DUF3126 domain-containing protein, from Alphaproteobacteria.

Target sequence: MTPTEIEKLQRFLRQTFGNHGITLARRPEATDSAEFQINGETFGAVYKDEDEGELSYNVQMTVLSEDLD

Starting binder, 86 residues: SGNVLIITIRILANGRLKVSVRIIRRGDDDDDDDEAVELLRRILRRYRGLEDDEGAFELSDAAFREFIDLLRRIIQRRLRRRRRRR

Computed backbone of the complex, before any changes:
């Protein structure tokens, strides 16, 4: 979404997780999403969701099932 | 031959957090979806989250931090495997 929303969301995530290595990297072609990074490594994306009249942000990460063991 | 899991962390307008898991199949076997979801749900229950009727877990900030630290270890393990492969 806007750079201001990204900065607010990045700050919220850093405070909530206690991790200053969290970075949301905006891409010019993706207006409602950003890359979710930890220590500079991309782990997924964050998507803004306003559908059905409720605002939420979805942080999506990919994990292999084999890495859960 | 492992499934890919998408973990979604939904940040609601009131600041509450919900965690849900979806599976993206990478094989031809549909039955693996249920097993992978159950494995992840067992892990989420270790952090004393409350599972709702939709299968999402509402976690306190501290439990969520511990869950994220677990994910970081798992992802670092996967990244080490990629480097060692070639």
């Amino acid at each position: 979404m806007t750079p201001t929303e990204i900065e607010k969301l990045q700050r919220f995530l850093r405070q909530t997780f206690g991790n200053h290595g969290i970075t949301l990297a905006r891409r010019p072609e993706a207006t409602d999403s950003a890359e979710f990074q930890i220590n500079g490594e991309t782990f997924g994306a964050v998507y803004k969701d306003e559908d059905e009249g409720e605002l939420s942000y979805n942080v999506q990460m990919t994990v292999l099932s084999e890495d859960l063991d | 031959s492992g499934n890919v899991l998408i973990i979604t962390i939904r940040i609601l307008a009131n600041g509450r957090l919900k965690v849900s898991v979806r599976i993206i199949r990478r094989g031809d076997d549909d039955d693996d979806d249920d097993e992978a979801v159950e494995l992840l749900r067992r892990i989420l229950r270790r952090y004393r989250g409350l599972e709702d009727d939709e299968g999402a877990f509402e976690l306190s900030d501290a439990a969520f931090r511990e869950f994220i630290d677990l994910l970081r270890r798992i992802i670092q393990r996967r990244l080490r495997r990629r480097r060692r492969r070639r």

Everything said here about structure and binding is computed, read from a model's view of the interface, and none of it has been measured.

Would the I to V at position 11, R to P at position 72, R to K at position 78 mutant hurt the binder's grip on the target? In the starting binder, I11 sits on the first strand, lies against target F12 and pairs with target Y57 backbone to backbone. On the second helix, R72 touches nothing steadily, while R78 hydrogen-bonds to the backbone of target T62 and rests on target D67.

Prediction: Yes, it would weaken binding. The model settles on no clear pose, so there are no new contacts to read. Valine may offer less bulk to F12, but the three substitutions can't be separated. The starting binder remains the running best.

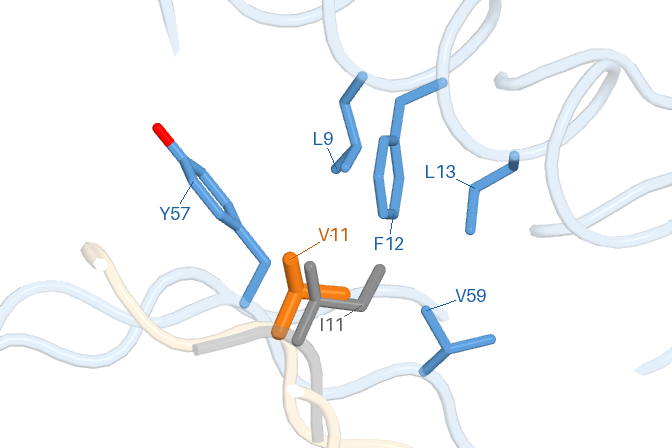
Close-up of I to V at position 11, with the old side chain gray, the new one orange, and target residues L9, F12, L13, Y57 and V59 blue. The close-ups each come from a single predicted structure, whose polar contacts are dashed; a bond that most other predictions lack is treated as absent in the text.

I hope you don't mind my asking, but do R to K at position 10 and I to V at position 74 reduce how well the binder holds onto the target? R10, on the first strand, forms a salt bridge with target D49 and a hydrogen bond with target S56. I74, on the second helix, nestles against target V63, D67 and L68.

Prediction: No, the hold becomes firmer. K10 keeps only its contact with S56, V74 keeps all three of its neighbors, and binder L70 now reaches target L68. A likely reason is that both replacements preserve character, one positive and one greasy, though the pair is untested apart. Both are carried forward.

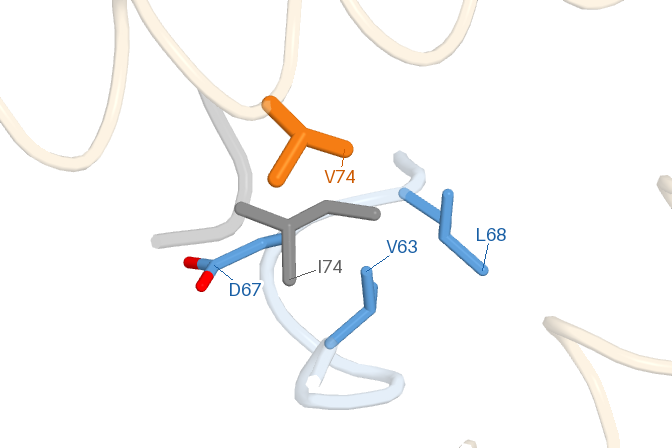
Close-up of I to V at position 74, beside target residues V63, D67 and L68.

Do I to Q at position 7, T to I at position 8 and L to Q at position 71 weaken or strengthen binding to the target? On the first strand, I7 pairs with the backbone of target M61 and covers target V63, while T8 touches target N58. On the second helix, L71 meets target F17 and M61.

Prediction: Weakens, by a large margin. No trustworthy pose emerges. Polar glutamine probably suits these greasy surroundings poorly, but blame can't be divided among the three. The running best is unchanged.

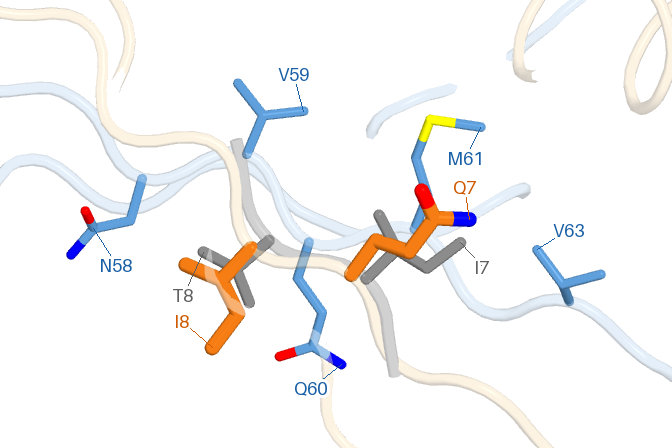
Close-up of I to Q at position 7 and T to I at position 8, near target residues N58, V59, Q60, M61 and V63.

Does the L to R at position 5, I to L at position 6, A to Q at position 36 mutant show enhanced affinity over the running best? On the first strand, L5 pairs with the backbone of target V63 and I6 lies on target Q60. On the first helix, A36 fits against target S65 and L68.

Prediction: No, it is much diminished. The new pose is too uncertain to interpret. Larger, more polar side chains at 5 and 36 may fit badly, though that is only an inference from a triple change. Nothing is carried forward.

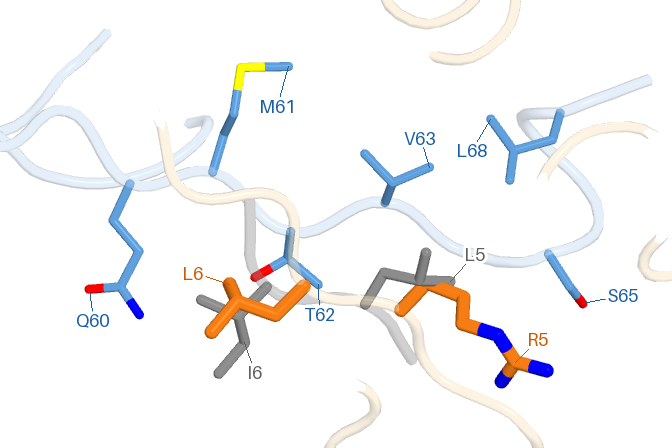
Close-up of L to R at position 5 and I to L at position 6, near target residues Q60, M61, T62, V63, S65 and L68.

Would the N to R at position 14, E to P at position 35 mutant hurt the binder's grip on the target? N14 is in a loop and touches nothing steadily. E35, on the first helix, holds its negative charge close to that of target D69.

Prediction: No, it would improve it. Neither new residue makes a steady contact, and two others fade: A13's backbone bond to target L55 and L71's touch on target M61. Relief of the repulsion between E35 and D69 is a plausible reason, but R14 arrived at the same time. Both substitutions are carried forward.

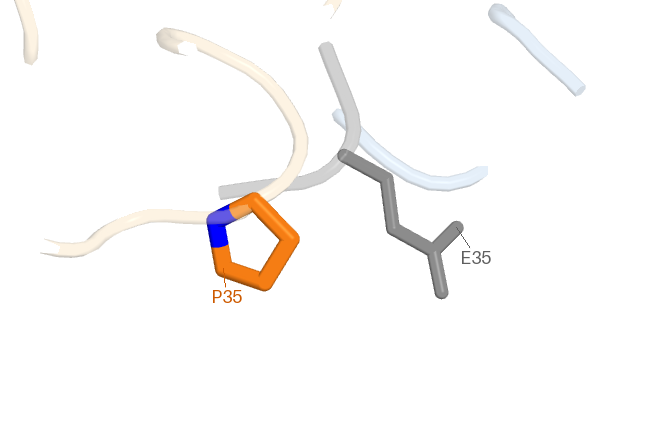
Close-up of E to P at position 35, the old binder laid onto the new pose, with no target residue near enough to draw.

I hope you don't mind my asking, but does D to G at position 52 reduce how well the binder holds onto the target? D52 is in a loop, away from any steady target contact.

Prediction: No, the hold becomes firmer. G52 touches nothing either. Elsewhere, K10 gains a salt bridge with target D49 and a hydrogen bond with S56, and V4 reaches target L64, while I7, T8 and L70 lose their contacts with target V63, N58 and L68. The contacts don't show how so distant a site has this effect. G52 is carried forward.

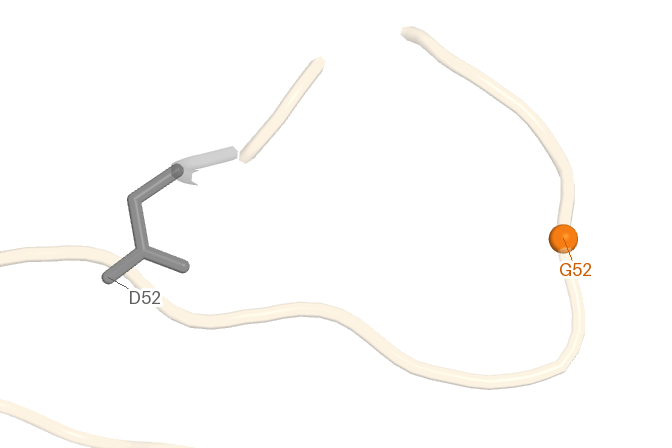
Close-up of D to G at position 52, the old binder laid onto the new pose, with no target residue near enough to draw.

Do R to N at position 41, L to I at position 70 and R to A at position 78 weaken or strengthen binding to the target? R41 on the first helix and L70 on the second have no steady contacts. R78, on the second helix, forms salt bridges with target E41 and D67, hydrogen-bonds to the backbone of target T42, and lies on target F43.

Prediction: Strengthens. A78 still rests on F43 and D67, and nearby binder R82 now lies on F43 and hydrogen-bonds to the backbones of target T42 and T62. R82 may be making up for the lost arginine, but no single substitution earns the credit. All three are carried forward.

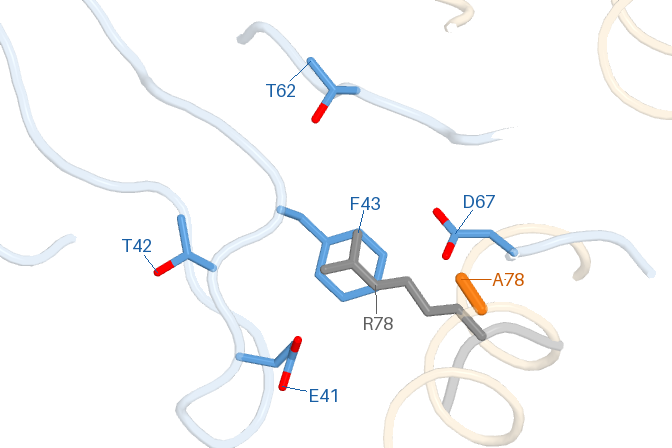
Close-up of R to A at position 78, near target residues E41, T42, F43, T62 and D67.

Does the I to L at position 11 mutant show enhanced affinity over the running best? I11 covers target F12 and Y57, and pairs with Y57 through the backbone.

Prediction: No, it is comparable. L11 makes the same contacts, probably because the two side chains match in size and greasiness. The running best keeps I11.

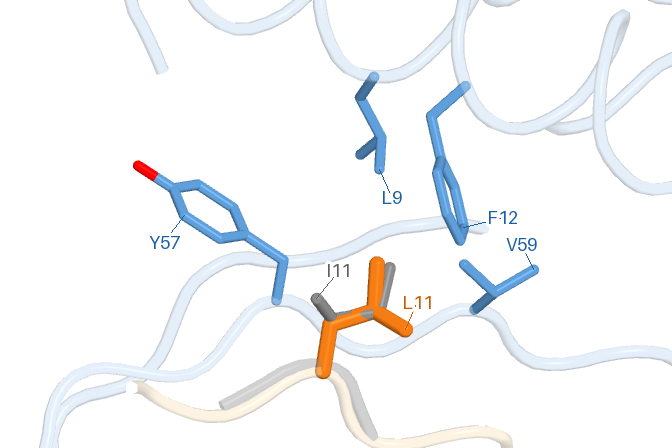
Close-up of I to L at position 11, near target residues L9, F12, Y57 and V59.

Would the R to Q at position 77 mutant hurt the binder's grip on the target? R77, on the second helix, hydrogen-bonds to the backbones of target L68 and D69 and lies along L68.

Prediction: No, binding should hold steady. Q77 keeps both contacts with L68 and gives up the one with D69. Glutamine can still hydrogen-bond, so a positive charge seems dispensable here. The running best keeps R77.

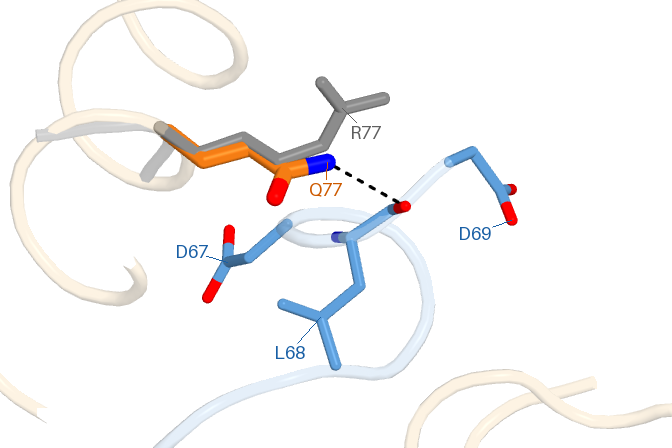
Close-up of R to Q at position 77, near target residues D67, L68 and D69.

I hope you don't mind my asking, but does E to V at position 38 reduce how well the binder holds onto the target? E38 sits on the first helix with no steady target contact.

Prediction: No, the hold is unaffected. V38 makes no contact either, which fits the result, although R82 loses its hydrogen bond to the backbone of target T62. The running best keeps E38.

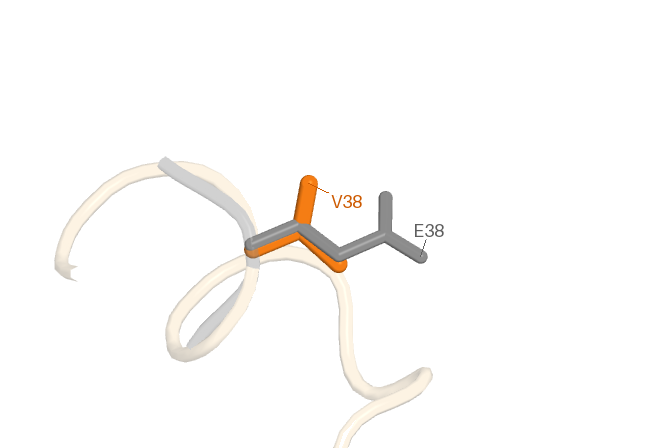
Close-up of E to V at position 38, with no target residue near enough to draw.

Does L to Y at position 5 weaken or strengthen binding to the target? L5 pairs with target V63, backbone to backbone, in the middle of the shared strand edge.

Prediction: Weakens, by a large margin. Y5 keeps that pairing and even adds side-chain contact with V63, and R81 gains a hydrogen bond to the backbone of target E66. But K10 loses its hydrogen bonds to target S56 and N58, and I11 loses its packing on target Y57. The bulkier aromatic ring may disturb its neighbors. The running best keeps L5.

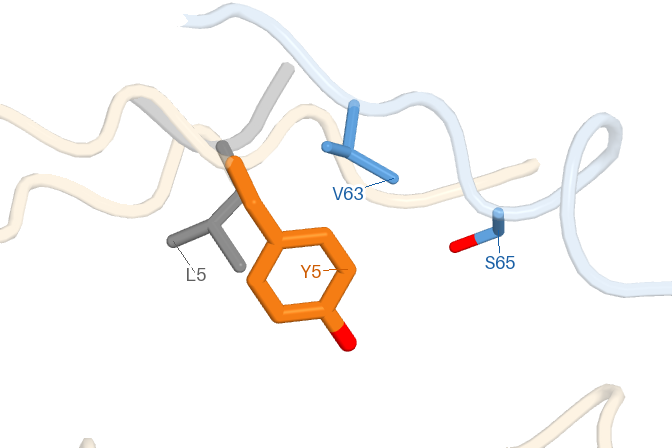
Close-up of L to Y at position 5, near target residues V63 and S65.

Does the I to R at position 7, K to M at position 10, R to Q at position 82 mutant show enhanced affinity over the running best? I7 pairs with the backbone of target M61. K10 bridges to target D49 and hydrogen-bonds to target S56 and N58. R82 forms salt bridges with target E41 and D67 and hydrogen-bonds to the backbones of target T42 and T62.

Prediction: No, it is much diminished. The pose is unclear. Neither methionine nor glutamine has a charge to pair with those acids, a likely part of the loss, though I7 changed too. Nothing is carried forward.

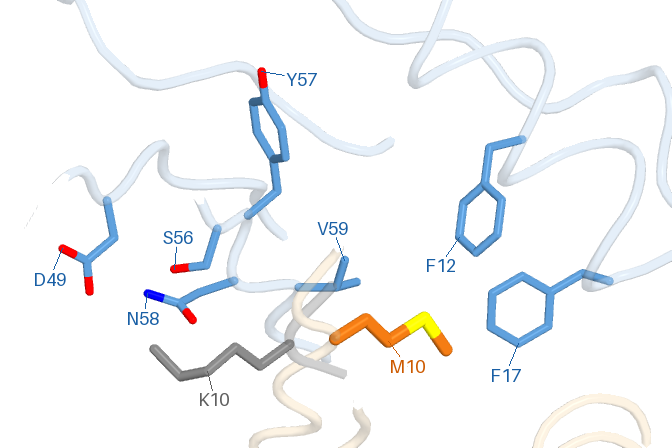
Close-up of K to M at position 10, near target residues F12, F17, D49, S56, Y57, N58 and V59.

Would the A to P at position 13, D to N at position 29 mutant hurt the binder's grip on the target? A13, at the end of the first strand, only grazes target E54 and L55. D29, in a loop, touches nothing steadily.

Prediction: No, binding should hold steady. P13 sits more firmly on E54 and R86 gains a salt bridge with target E41, but K10 loses its hydrogen bond to N58 and I11 its packing on Y57. These gains and losses may roughly cancel. The running best keeps A13 and D29.

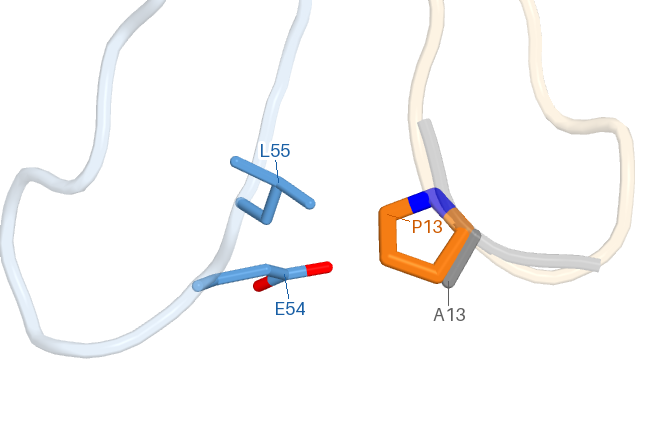
Close-up of A to P at position 13, near target residues E54 and L55.

I hope you don't mind my asking, but do D to H at position 34, P to Y at position 35 and V to T at position 74 reduce how well the binder holds onto the target? D34, in a loop, hydrogen-bonds to target S65. P35, beginning the first helix, lies on target S65 and L68. V74 covers target V63.

Prediction: Yes, the hold is greatly reduced. H34 touches nothing steadily. Y35 moves to target D69, and T74 meets V63, D67 and L68. L5 and R77 gain contacts too, while V4, I11 and L12 each lose one. Losing D34's bond to S65 may matter, but the three changes can't be untangled. The running best is unchanged.

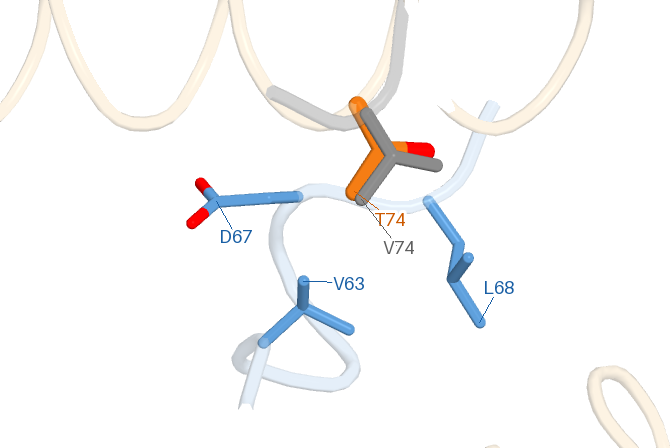
Close-up of V to T at position 74, near target residues V63, D67 and L68.

Do V to A at position 4, S to R at position 60 and Q to P at position 76 weaken or strengthen binding to the target? V4, on the first strand, rests on target T62 and L64. S60, in a loop, and Q76, on the second helix, have no steady contacts.

Prediction: Strengthens. A4 only skims the target, and R60 and P76 touch nothing steadily. R83 gains a salt bridge with target E41, while I75 loses target F17 and R82 loses E41 and the backbone of T42. The new charge pair may help, but the contacts don't settle which substitution matters. All three are carried forward.

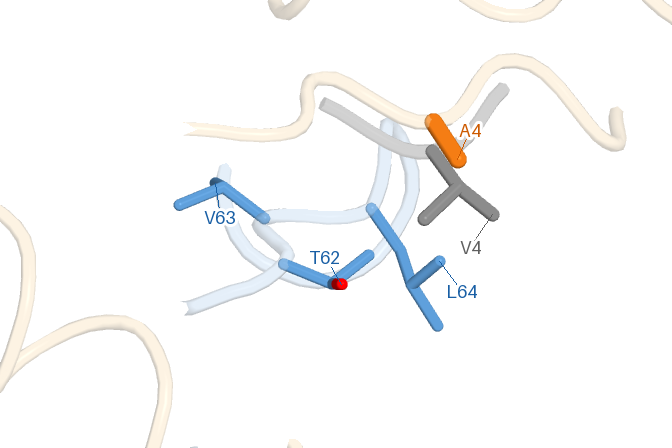
Close-up of V to A at position 4, near target residues T62, V63 and L64.

Does the R to L at position 72, V to L at position 74, R to L at position 81 mutant show enhanced affinity over the running best? All three residues are on the second helix. R72 lies on target F17 and hydrogen-bonds to its backbone, V74 covers target V63, and R81 rests on target D67 and D69 and hydrogen-bonds to the backbone of D69.

Prediction: No, it is diminished. L72 touches F17 and N19, L74 stays on V63, and L81 keeps only D67. I9 gains F17, but R16 loses its salt bridge with target E54, and L12 and P35 lose contacts. Leucine's side chain can't replace the arginines' hydrogen bonds, a probable reason, though V74 changed as well. The running best is unchanged.

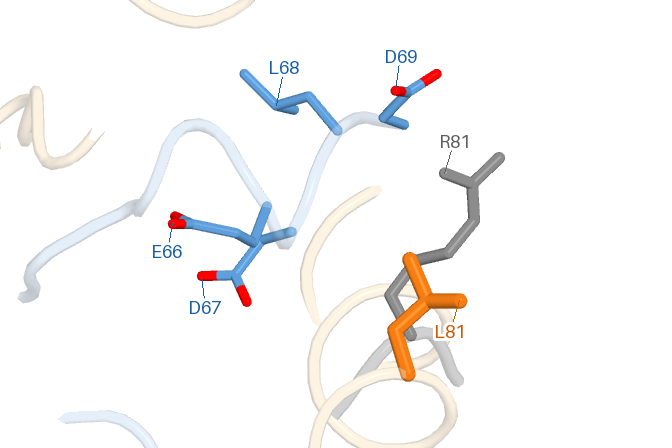
Close-up of R to L at position 81, near target residues E66, D67, L68 and D69.

Would the I to W at position 7, I to V at position 68 mutant hurt the binder's grip on the target? I7 pairs with the backbone of target M61. I68, on the second helix, lies on target T16 and F17.

Prediction: Yes, it would weaken binding badly. W7 keeps the pairing and adds packing on M61 and V63, and V68 keeps both its neighbors. A4, I9 and L17 gain contacts, yet N3 loses a backbone bond to target S65, K10 its salt bridge with D49, and L71 its touch on M61. Tryptophan's bulk may be displacing its surroundings. Neither substitution is carried forward.

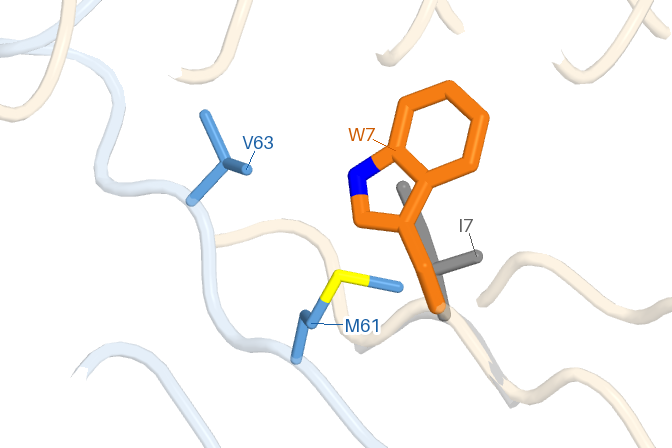
Close-up of I to W at position 7, near target residues M61 and V63.

The overall best is therefore the mutant that brought in A4, R60 and P76, on top of K10, R14, P35, N41, G52, I70, V74 and A78. It is predicted to bind far better than the starting binder.

Final binder: SGNALIITIKILARGRLKVSVRIIRRGDDDDDDDPAVELLNRILRRYRGLEGDEGAFELRDAAFREFIDILRRVIPRALRRRRRRR

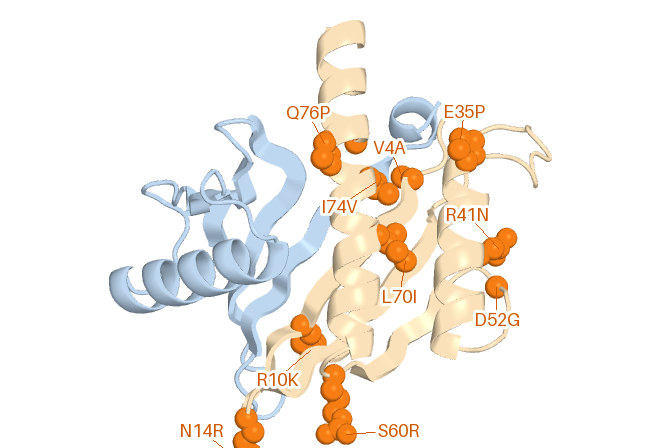
The whole final complex, with the target pale blue, the binder pale orange, and side chains that differ from the start shown as orange spheres.

What does this target want from a binder? First, the predictions favor a strand that pairs with its exposed edge. Binder positions 5, 7, 9 and 11 do this, opposite target V63, M61, V59 and Y57. They call for greasy side chains of moderate size: position 11 accepts I or L, but Y at 5 is costly on its own. R at 5, and Q, R or W at 7, appear only in losing combinations, so they are suspect rather than condemned.

Second, the target's acids favor positive partners. K10 faces D49, while R81, R82, R83 and R85 line up near E41, E66, D67 and D69. Stripping the charge from 10 and 82, or from 72 and 81, goes with weaker predicted binding, always alongside other changes. Not every arginine is needed, since Q serves at 77 and A78 belongs to the best design.

Third, the second helix needs greasy residues at 68, 71 and 74 to cover target F17, M61 and V63. Near target S65, L68 and D69, the best design uses D34 to hydrogen-bond, with compact P35 and A36 beside it; negative charge close to D69 is best avoided.

Finally, extra contact is no guarantee: Y5 and W7 both touch more of the target, in mutants predicted to bind far worse. And a site with no contact can still matter, as G52 shows.